Scientist: How does a small protein hold on to an exposed strand edge? The backbone offers hydrogen bonds, but water competes for them, and the adjoining sheet mixes greasy side chains with charged ones. That is the site on this anti-sigma regulatory factor, a Ser/Thr protein kinase from Actinomycetospora.

The target sequence is: MTDAVEFARAVHPARADEAARMRHEARDWLAGLELDQDARERVLIAVSEAVENAVEHAYPGDAEGTVELTLWCEADSVNVRVTDHGTWSEGSAPAAPGSHAARGRGFVLMQRSVDSVAIRHTRTGTTVALRQQRGIEAG

Our 94-residue starting minibinder is: MSSLFRIRIRLSKNDKEMLKNAKQLIQFMKEMREEYRSSGGDEEMSRDDFRELINSFSAIFFKMIEELKQNGFRDDEVDEILEELREIMKDFRQ

Predicted starting complex, target first:
Amino acid sequence: MTDAVEFARAVHPARADEAARMRHEARDWLAGLELDQDARERVLIAVSEAVENAVEHAYPGDAEGTVELTLWCEADSVNVRVTDHGTWSEGSAPAAPGSHAARGRGFVLMQRSVDSVAIRHTRTGTTVALRQQRGIEAG
Amino acid sequence: MSSLFRIRIRLSKNDKEMLKNAKQLIQFMKEMREEYRSSGGDEEMSRDDFRELINSFSAIFFKMIEELKQNGFRDDEVDEILEELREIMKDFRQ
Repeated sequence: MTDAVEFARAVHPARADEAARMRHEARDWLAGLELDQDARERVLIAVSEAVENAVEHAYPGDAEGTVELTLWCEADSVNVRVTDHGTWSEGSAPAAPGSHAARGRGFVLMQRSVDSVAIRHTRTGTTVALRQQRGIEAG
Repeated sequence: MSSLFRIRIRLSKNDKEMLKNAKQLIQFMKEMREEYRSSGGDEEMSRDDFRELINSFSAIFFKMIEELKQNGFRDDEVDEILEELREIMKDFRQ
């Protein structure tokens, strides 16, 4: 039996220098998993884009806030949540091409990298949810 | 300014170690519940995220207990931590 609870949670100020630290923490956590090398790299790419989006967009102007990174795995998948509590230009990004252009490249990259991406904008913040199958057990 | 919390709890081939790990998982889940209750919770995002994590951890916990039962392991503490899990899950089954 090889199942385990693997969990990490990190909270950082929403600043560009902290985004690099969050990427390193995600890399270290992923390195401790029995996970296909390609899947590990794909998850890290998606996490990096989600963290950069939160740092860049969640707290407009000089507003301060945090980005929360939650990672956990189950027998067949890796799950990541990137959460902020920022206002994001009044709560949500519409699907319009122009408003998505800057975020669209990061969002498209996330979608191409992992099995699923969901983004929820609420009045209390935004959560990006990422999920990737672990890919080494059944081949 | 910043913080990092990690936990790793594994299934074990040794029944005593497996029980120890299941107790660690229950204790972790109790701590998450207390943190959620103390914060008042963010409405939609925090509660749904917490529920999803608890459900994921409960699935692994039940797997640990089933392994102990399959091995014939008997210990009053198994019943105790099962009751603790049921109490935790009451917050989220309603």

Colleague: Every structure and every effect on binding we discuss is predicted by computation, not measured. The binder's first strand pairs with the target's edge strand, and two helices lie against the sheet. We compare each variant with the baseline, the best design up to that point.

Scientist: What happens with glutamate in place of Lys63, in the binder's second helix?

Colleague: The modelled interaction gets weaker. Lys63 forms a salt bridge with the target's Asp3, and the variant has no reliable pose. Reversing the charge probably turns attraction into repulsion, so we keep the starting design.

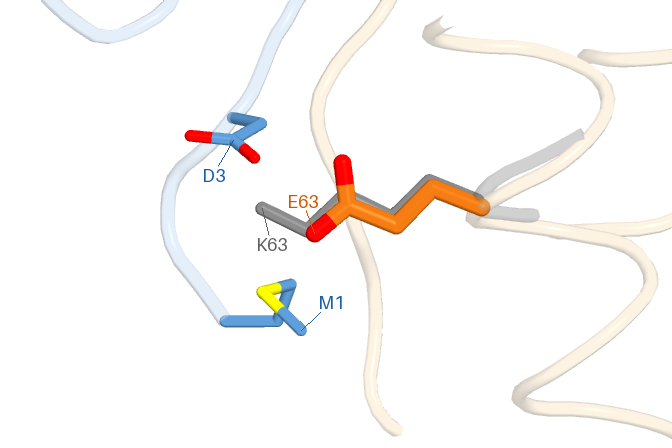
Glutamate in place of Lys63, overlaid on the earlier pose near target Met1 and Asp3, with the old side chain gray, the new one orange and target residues blue. Here and below, any dashes link polar atoms that lie close in one sampled model; the discussion ignores those that don't recur across predictions.

Scientist: And lysine in place of Arg8, tyrosine in place of Phe28, asparagine in place of Glu43 and valine in place of Leu53?

Colleague: Together they weaken the modelled interaction. In the baseline, Arg8 pairs with the target's Glu6 and hydrogen-bonds to its Gly32 backbone. Phe28 and Leu53 touch target Phe7, Leu53 also meets Trp72, and Glu43 has no lasting contact. A hydroxyl or a shorter side chain might disturb that greasy cluster, but the new placement is uncertain and no mutation is isolated.

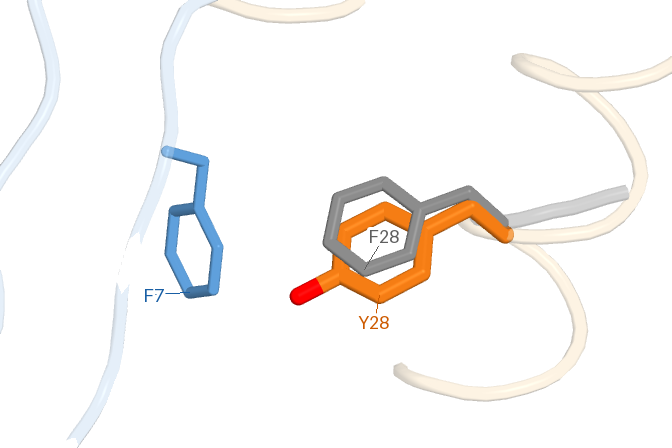
Tyrosine in place of Phe28, overlaid on the earlier pose beside target Phe7.

Scientist: What about lysine in place of Arg8 with histidine in place of Phe57?

Colleague: Again the modelled interaction is weaker. Phe57, in the second helix, covers the target's Val5 and Phe7, which polar histidine may suit less well. Lysine also offers fewer hydrogen-bond donors than arginine. With no dependable pose, either could be responsible.

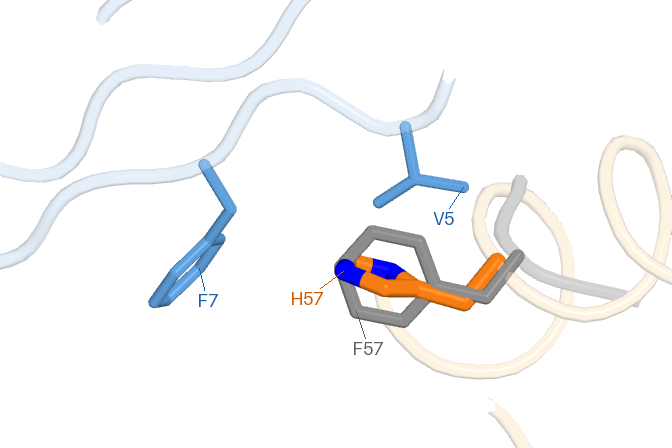
Histidine in place of Phe57, overlaid on the earlier pose near target Val5 and Phe7.

Scientist: Suppose we put leucine in place of Ile7, in the strand.

Colleague: That alone makes the modelled interaction weaker. Ile7 meets the target's Phe7 through both backbone hydrogen bonding and side-chain packing, while the leucine variant cannot be placed with confidence. Isoleucine branches next to the backbone, which favors strands, so shape may matter as much as greasiness.

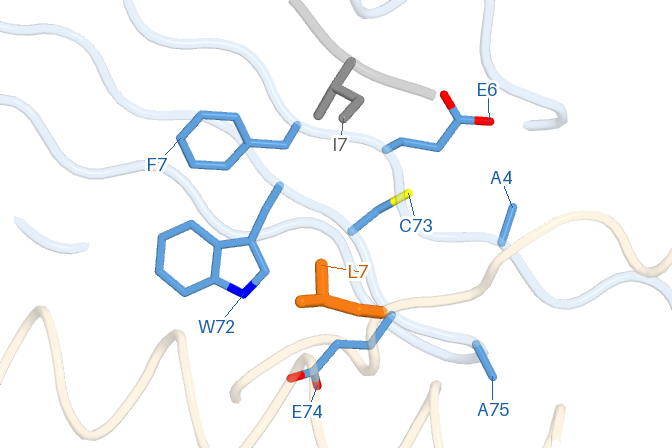
Leucine in place of Ile7, overlaid on the earlier pose near target Glu6, Phe7 and Trp72.

Scientist: How about aspartate in place of Ser2, glutamine in place of Glu43, alanine in place of Ser56 and asparagine in place of Glu67?

Colleague: The result is a weaker modelled interaction. Ser2 rests against the target's His12, and Ser56 hydrogen-bonds to its Glu74, which alanine's side chain cannot do. Neither glutamate holds a steady contact. The variant's pose is unresolved, leaving the cause open.

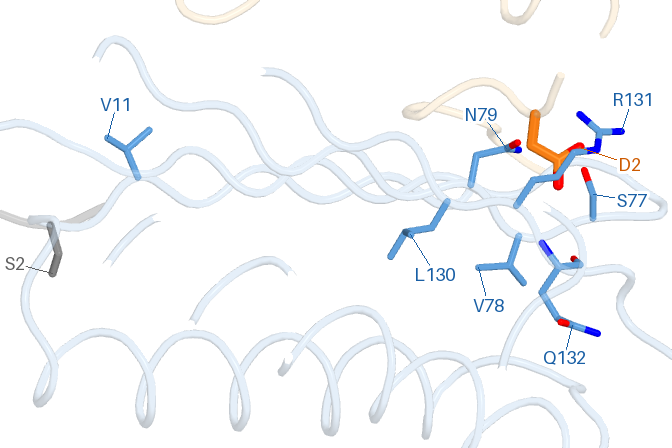
Aspartate in place of Ser2, overlaid on the earlier pose with target Val11, Asn79 and Arg131.

Scientist: And phenylalanine in place of Leu25 with histidine in place of Glu44, one in each of those helices?

Colleague: The modelled interaction weakens. Leu25 sits against the target's Val5, whereas Glu44 makes no regular contact. A rigid ring might crowd that spot, though no trustworthy pose shows it and the histidine could contribute.

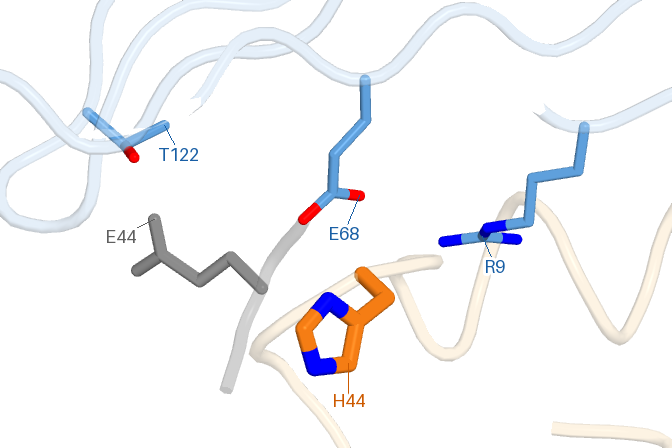
Histidine in place of Glu44, overlaid on the earlier pose near target Arg9, Glu68 and Thr122.

Scientist: What does phenylalanine in place of Asp49 do, in the second helix?

Colleague: It makes the modelled interaction stronger. Asp49 forms salt bridges with the target's Arg81 and Arg120. Phe49 gives those up and lies against target Thr70, Trp72 and Arg81, while the binder's Phe57 now reaches Trp72 too. Exposed salt bridges often earn little because water solvates both partners well, so covering this patch with a ring plausibly pays more. This becomes the baseline.

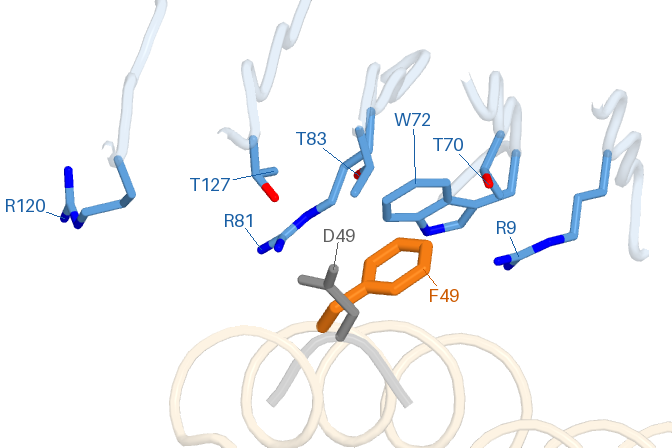
Phenylalanine in place of Asp49, with target Thr70, Trp72, Arg81 and Arg120.

Scientist: What about asparagine in place of Phe5, in the strand?

Colleague: The modelled interaction gets much weaker. Phe5 leans on the target's Phe7 and pairs backbones with its Arg9, and the variant has no convincing pose. Asparagine is small, polar and a poor strand former, so it could undermine both roles.

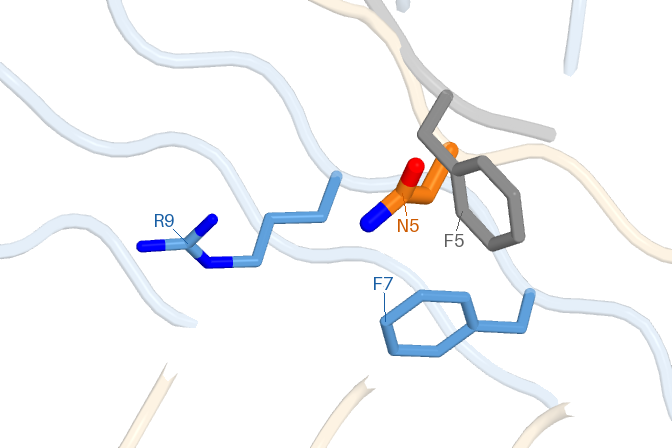
Asparagine in place of Phe5, beside target Phe7 and Arg9.

Scientist: And glycine in place of Ser3 with valine in place of Ile9?

Colleague: That pair weakens the modelled interaction greatly. Ser3 and Ile9 make backbone hydrogen bonds with the target's Val11 and Val5, respectively. Flexible glycine could fray the strand, whereas valine usually suits one, but the new arrangement is too uncertain to check that.

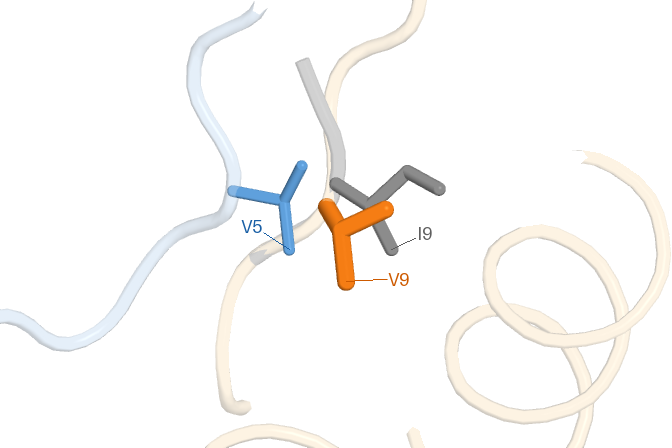
Valine in place of Ile9, overlaid on the earlier pose beside target Val5.

Scientist: How does the binder take tyrosine in place of Ser2 and tyrosine in place of Ile60?

Colleague: Its modelled interaction becomes far weaker. Ser2 touches the target's His12, and Ile60, in the second helix, touches its Val5. Both mutations add bulk, and without a credible pose this variant cannot tell us which matters.

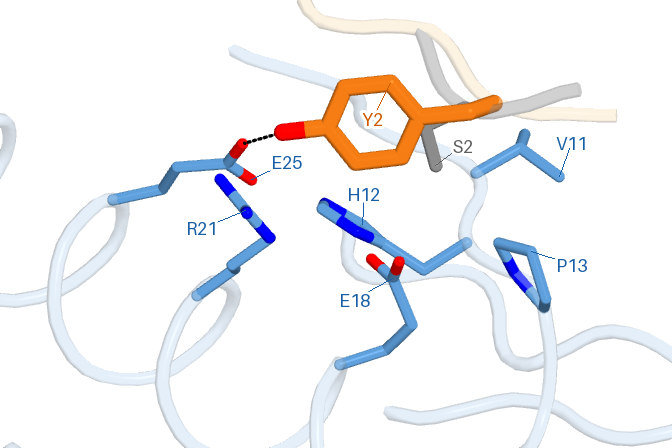
Tyrosine in place of Ser2, near target Val11, His12 and Pro13.

Scientist: What of valine in place of Arg6, threonine in place of Ile9, alanine in place of Glu35 and phenylalanine in place of Leu53?

Colleague: A much weaker modelled interaction results. On the target, Arg6 lies against Trp29, Ile9 pairs with Val5, Glu35 forms a salt bridge with Arg9, and Leu53 meets Phe7 and Trp72. Alanine cannot keep that bridge, and a ring may overfill the leucine's space. No clear pose emerges to separate these possibilities.

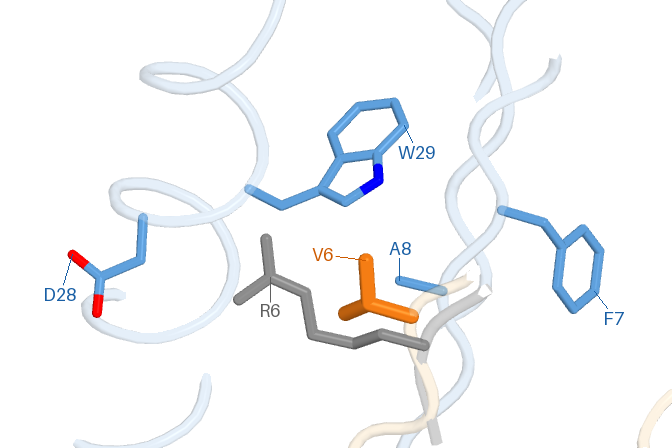
Valine in place of Arg6, near target Ala8, Asp28 and Trp29.

Scientist: And isoleucine in place of Phe5, leucine in place of Glu35, tryptophan in place of Phe49 and tyrosine in place of Phe57?

Colleague: The modelled interaction gets weaker. Ile5 keeps the backbone pairing with target Arg9 but leaves Phe7, and Leu35 only grazes Arg9, without the salt bridge. Trp49 retains the target's Trp72 and Arg81 but loses Thr70. Tyr57 stays on target Val5, trading Phe7 and Trp72 for a hydrogen bond to the Glu6 backbone. The binder's Met32 picks up Phe7, but Ser56 lets go of target Glu74. Poorer packing and lost polar contacts may both contribute.

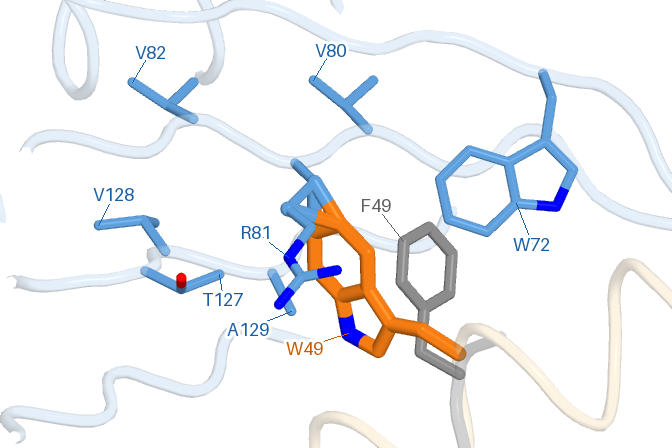
Tryptophan in place of Phe49, with the old binder overlaid on the new pose near target Trp72 and Arg81.

Scientist: What about tyrosine in place of Ile60 by itself?

Colleague: The modelled interaction is far weaker. Ile60's contact with target Val5 gives way to an uncertain pose, perhaps because the ring doesn't fit. This mutation could therefore account for the double-tyrosine result by itself.

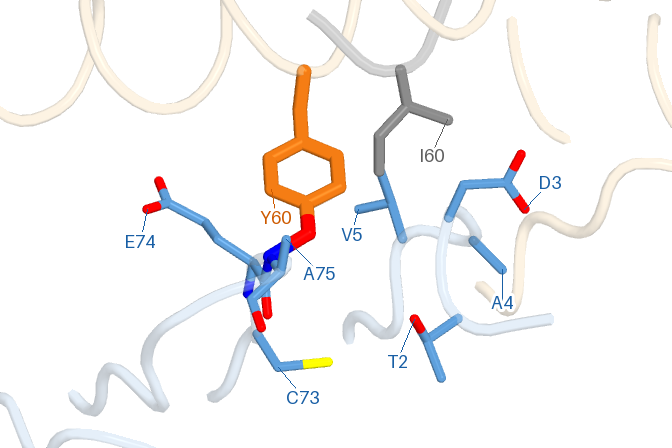
Tyrosine in place of Ile60, near target Thr2, Asp3, Ala4 and Val5.

Scientist: And tyrosine in place of Ser2, valine in place of Ile9, glutamate in place of Met45 and histidine in place of Glu52?

Colleague: With these, the modelled interaction gets much stronger, and we have a new baseline. Tyr2 extends the serine's contact with target His12 to Pro13. Val9 keeps the backbone pairing with target Val5 and adds packing. Glu45 forms a salt bridge with target Arg81, where methionine only brushed the surface near Arg120. Glu52 also paired with Arg81, but sat close to the target's Glu74, a like charge. His52 hydrogen-bonds to Glu74 instead, probably relieving repulsion.

Some packing is lost, including the binder's Arg6 on target Trp29, whose backbone Arg8 now reaches. No mutation gets sole credit, but Tyr2 and Val9 show that appearing in a weaker variant doesn't rule a residue out.

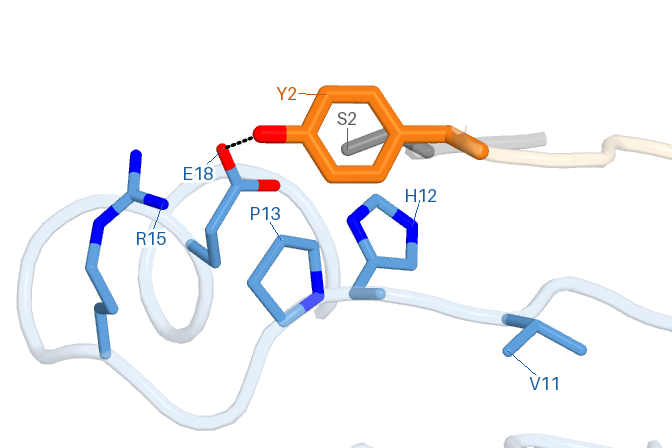
Tyrosine in place of Ser2, near target His12, Pro13 and Glu18.

Scientist: What follows from proline in place of Tyr2 and alanine in place of Arg51?

Colleague: The modelled interaction weakens. Pro2 still touches the target's Pro13 but loses His12, and Arg8's hydrogen bond to target Trp29 disappears. Position 51 has no stable contact either way. Losing the ring is the likelier cause, though alanine could act indirectly.

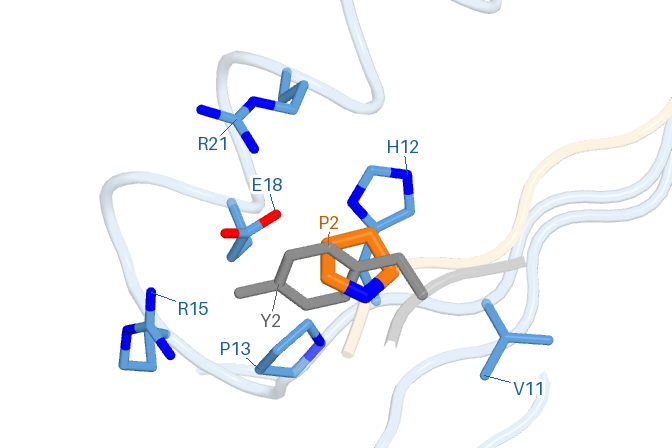
Proline in place of Tyr2, near target Val11, His12 and Pro13.

Scientist: And glutamate in place of Ser46 with isoleucine in place of Ser56, both in the second helix?

Colleague: They strengthen the modelled interaction, and both are kept. Neither serine has a steady target contact in the baseline. Glu46 forms a salt bridge with the target's Arg81, despite lying near its Glu68, and Ile56 rests against its Glu74. Either addition could supply the gain.

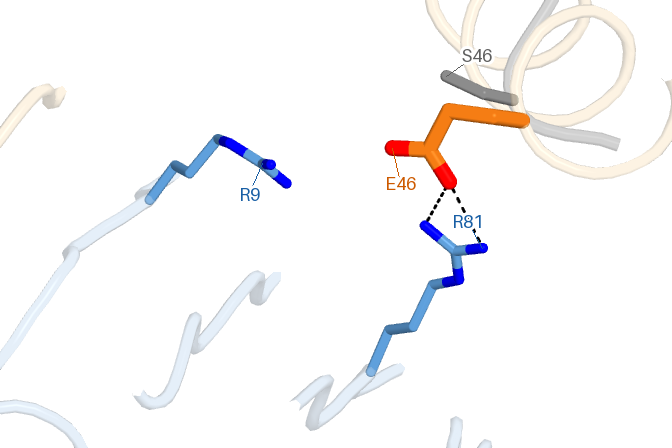
Glutamate in place of Ser46, near target Arg9 and Arg81.

Scientist: Which design comes out best overall?

Colleague: That one, carrying Tyr2, Val9, Glu45, Glu46, Phe49, His52 and Ile56. Its interface is confidently predicted, and its modelled interaction is much stronger than the starting design's.

Its sequence is: MYSLFRIRVRLSKNDKEMLKNAKQLIQFMKEMREEYRSSGGDEEEERDFFRHLINIFSAIFFKMIEELKQNGFRDDEVDEILEELREIMKDFRQ

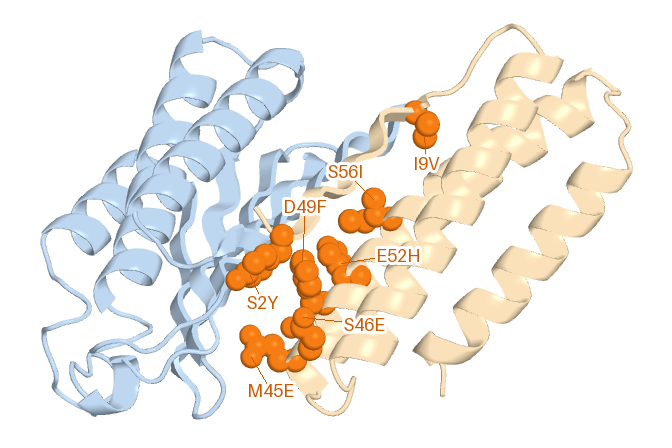
The final complex, with the target pale blue, the binder pale orange and side chains that differ from the start as orange spheres.

Scientist: So what does this target want from a binder?

Colleague: The predictions favor a strand, binder positions 2 to 11, paired with the target's backbone from Asp3 to Val11. It carries aromatic Tyr2 by target His12 and Pro13, with Phe5 and branched Ile7 against target Phe7. The binder's Val9, Leu25, Phe28, Leu53, Phe57 and Ile60 complete a hydrophobic cover over target Val5 and Phe7, and Phe49 adds a ring by Trp72.

Around that core, the favored design places Glu35, Glu45 and Glu46 opposite the target's Arg9, Arg120 and Arg81, respectively, and His52 and Ile56 beside its Glu74, though these were not tested singly. The clearest things the predictions advise against are asparagine at binder position 5, leucine at 7, tyrosine at 60 and a negative charge at 63.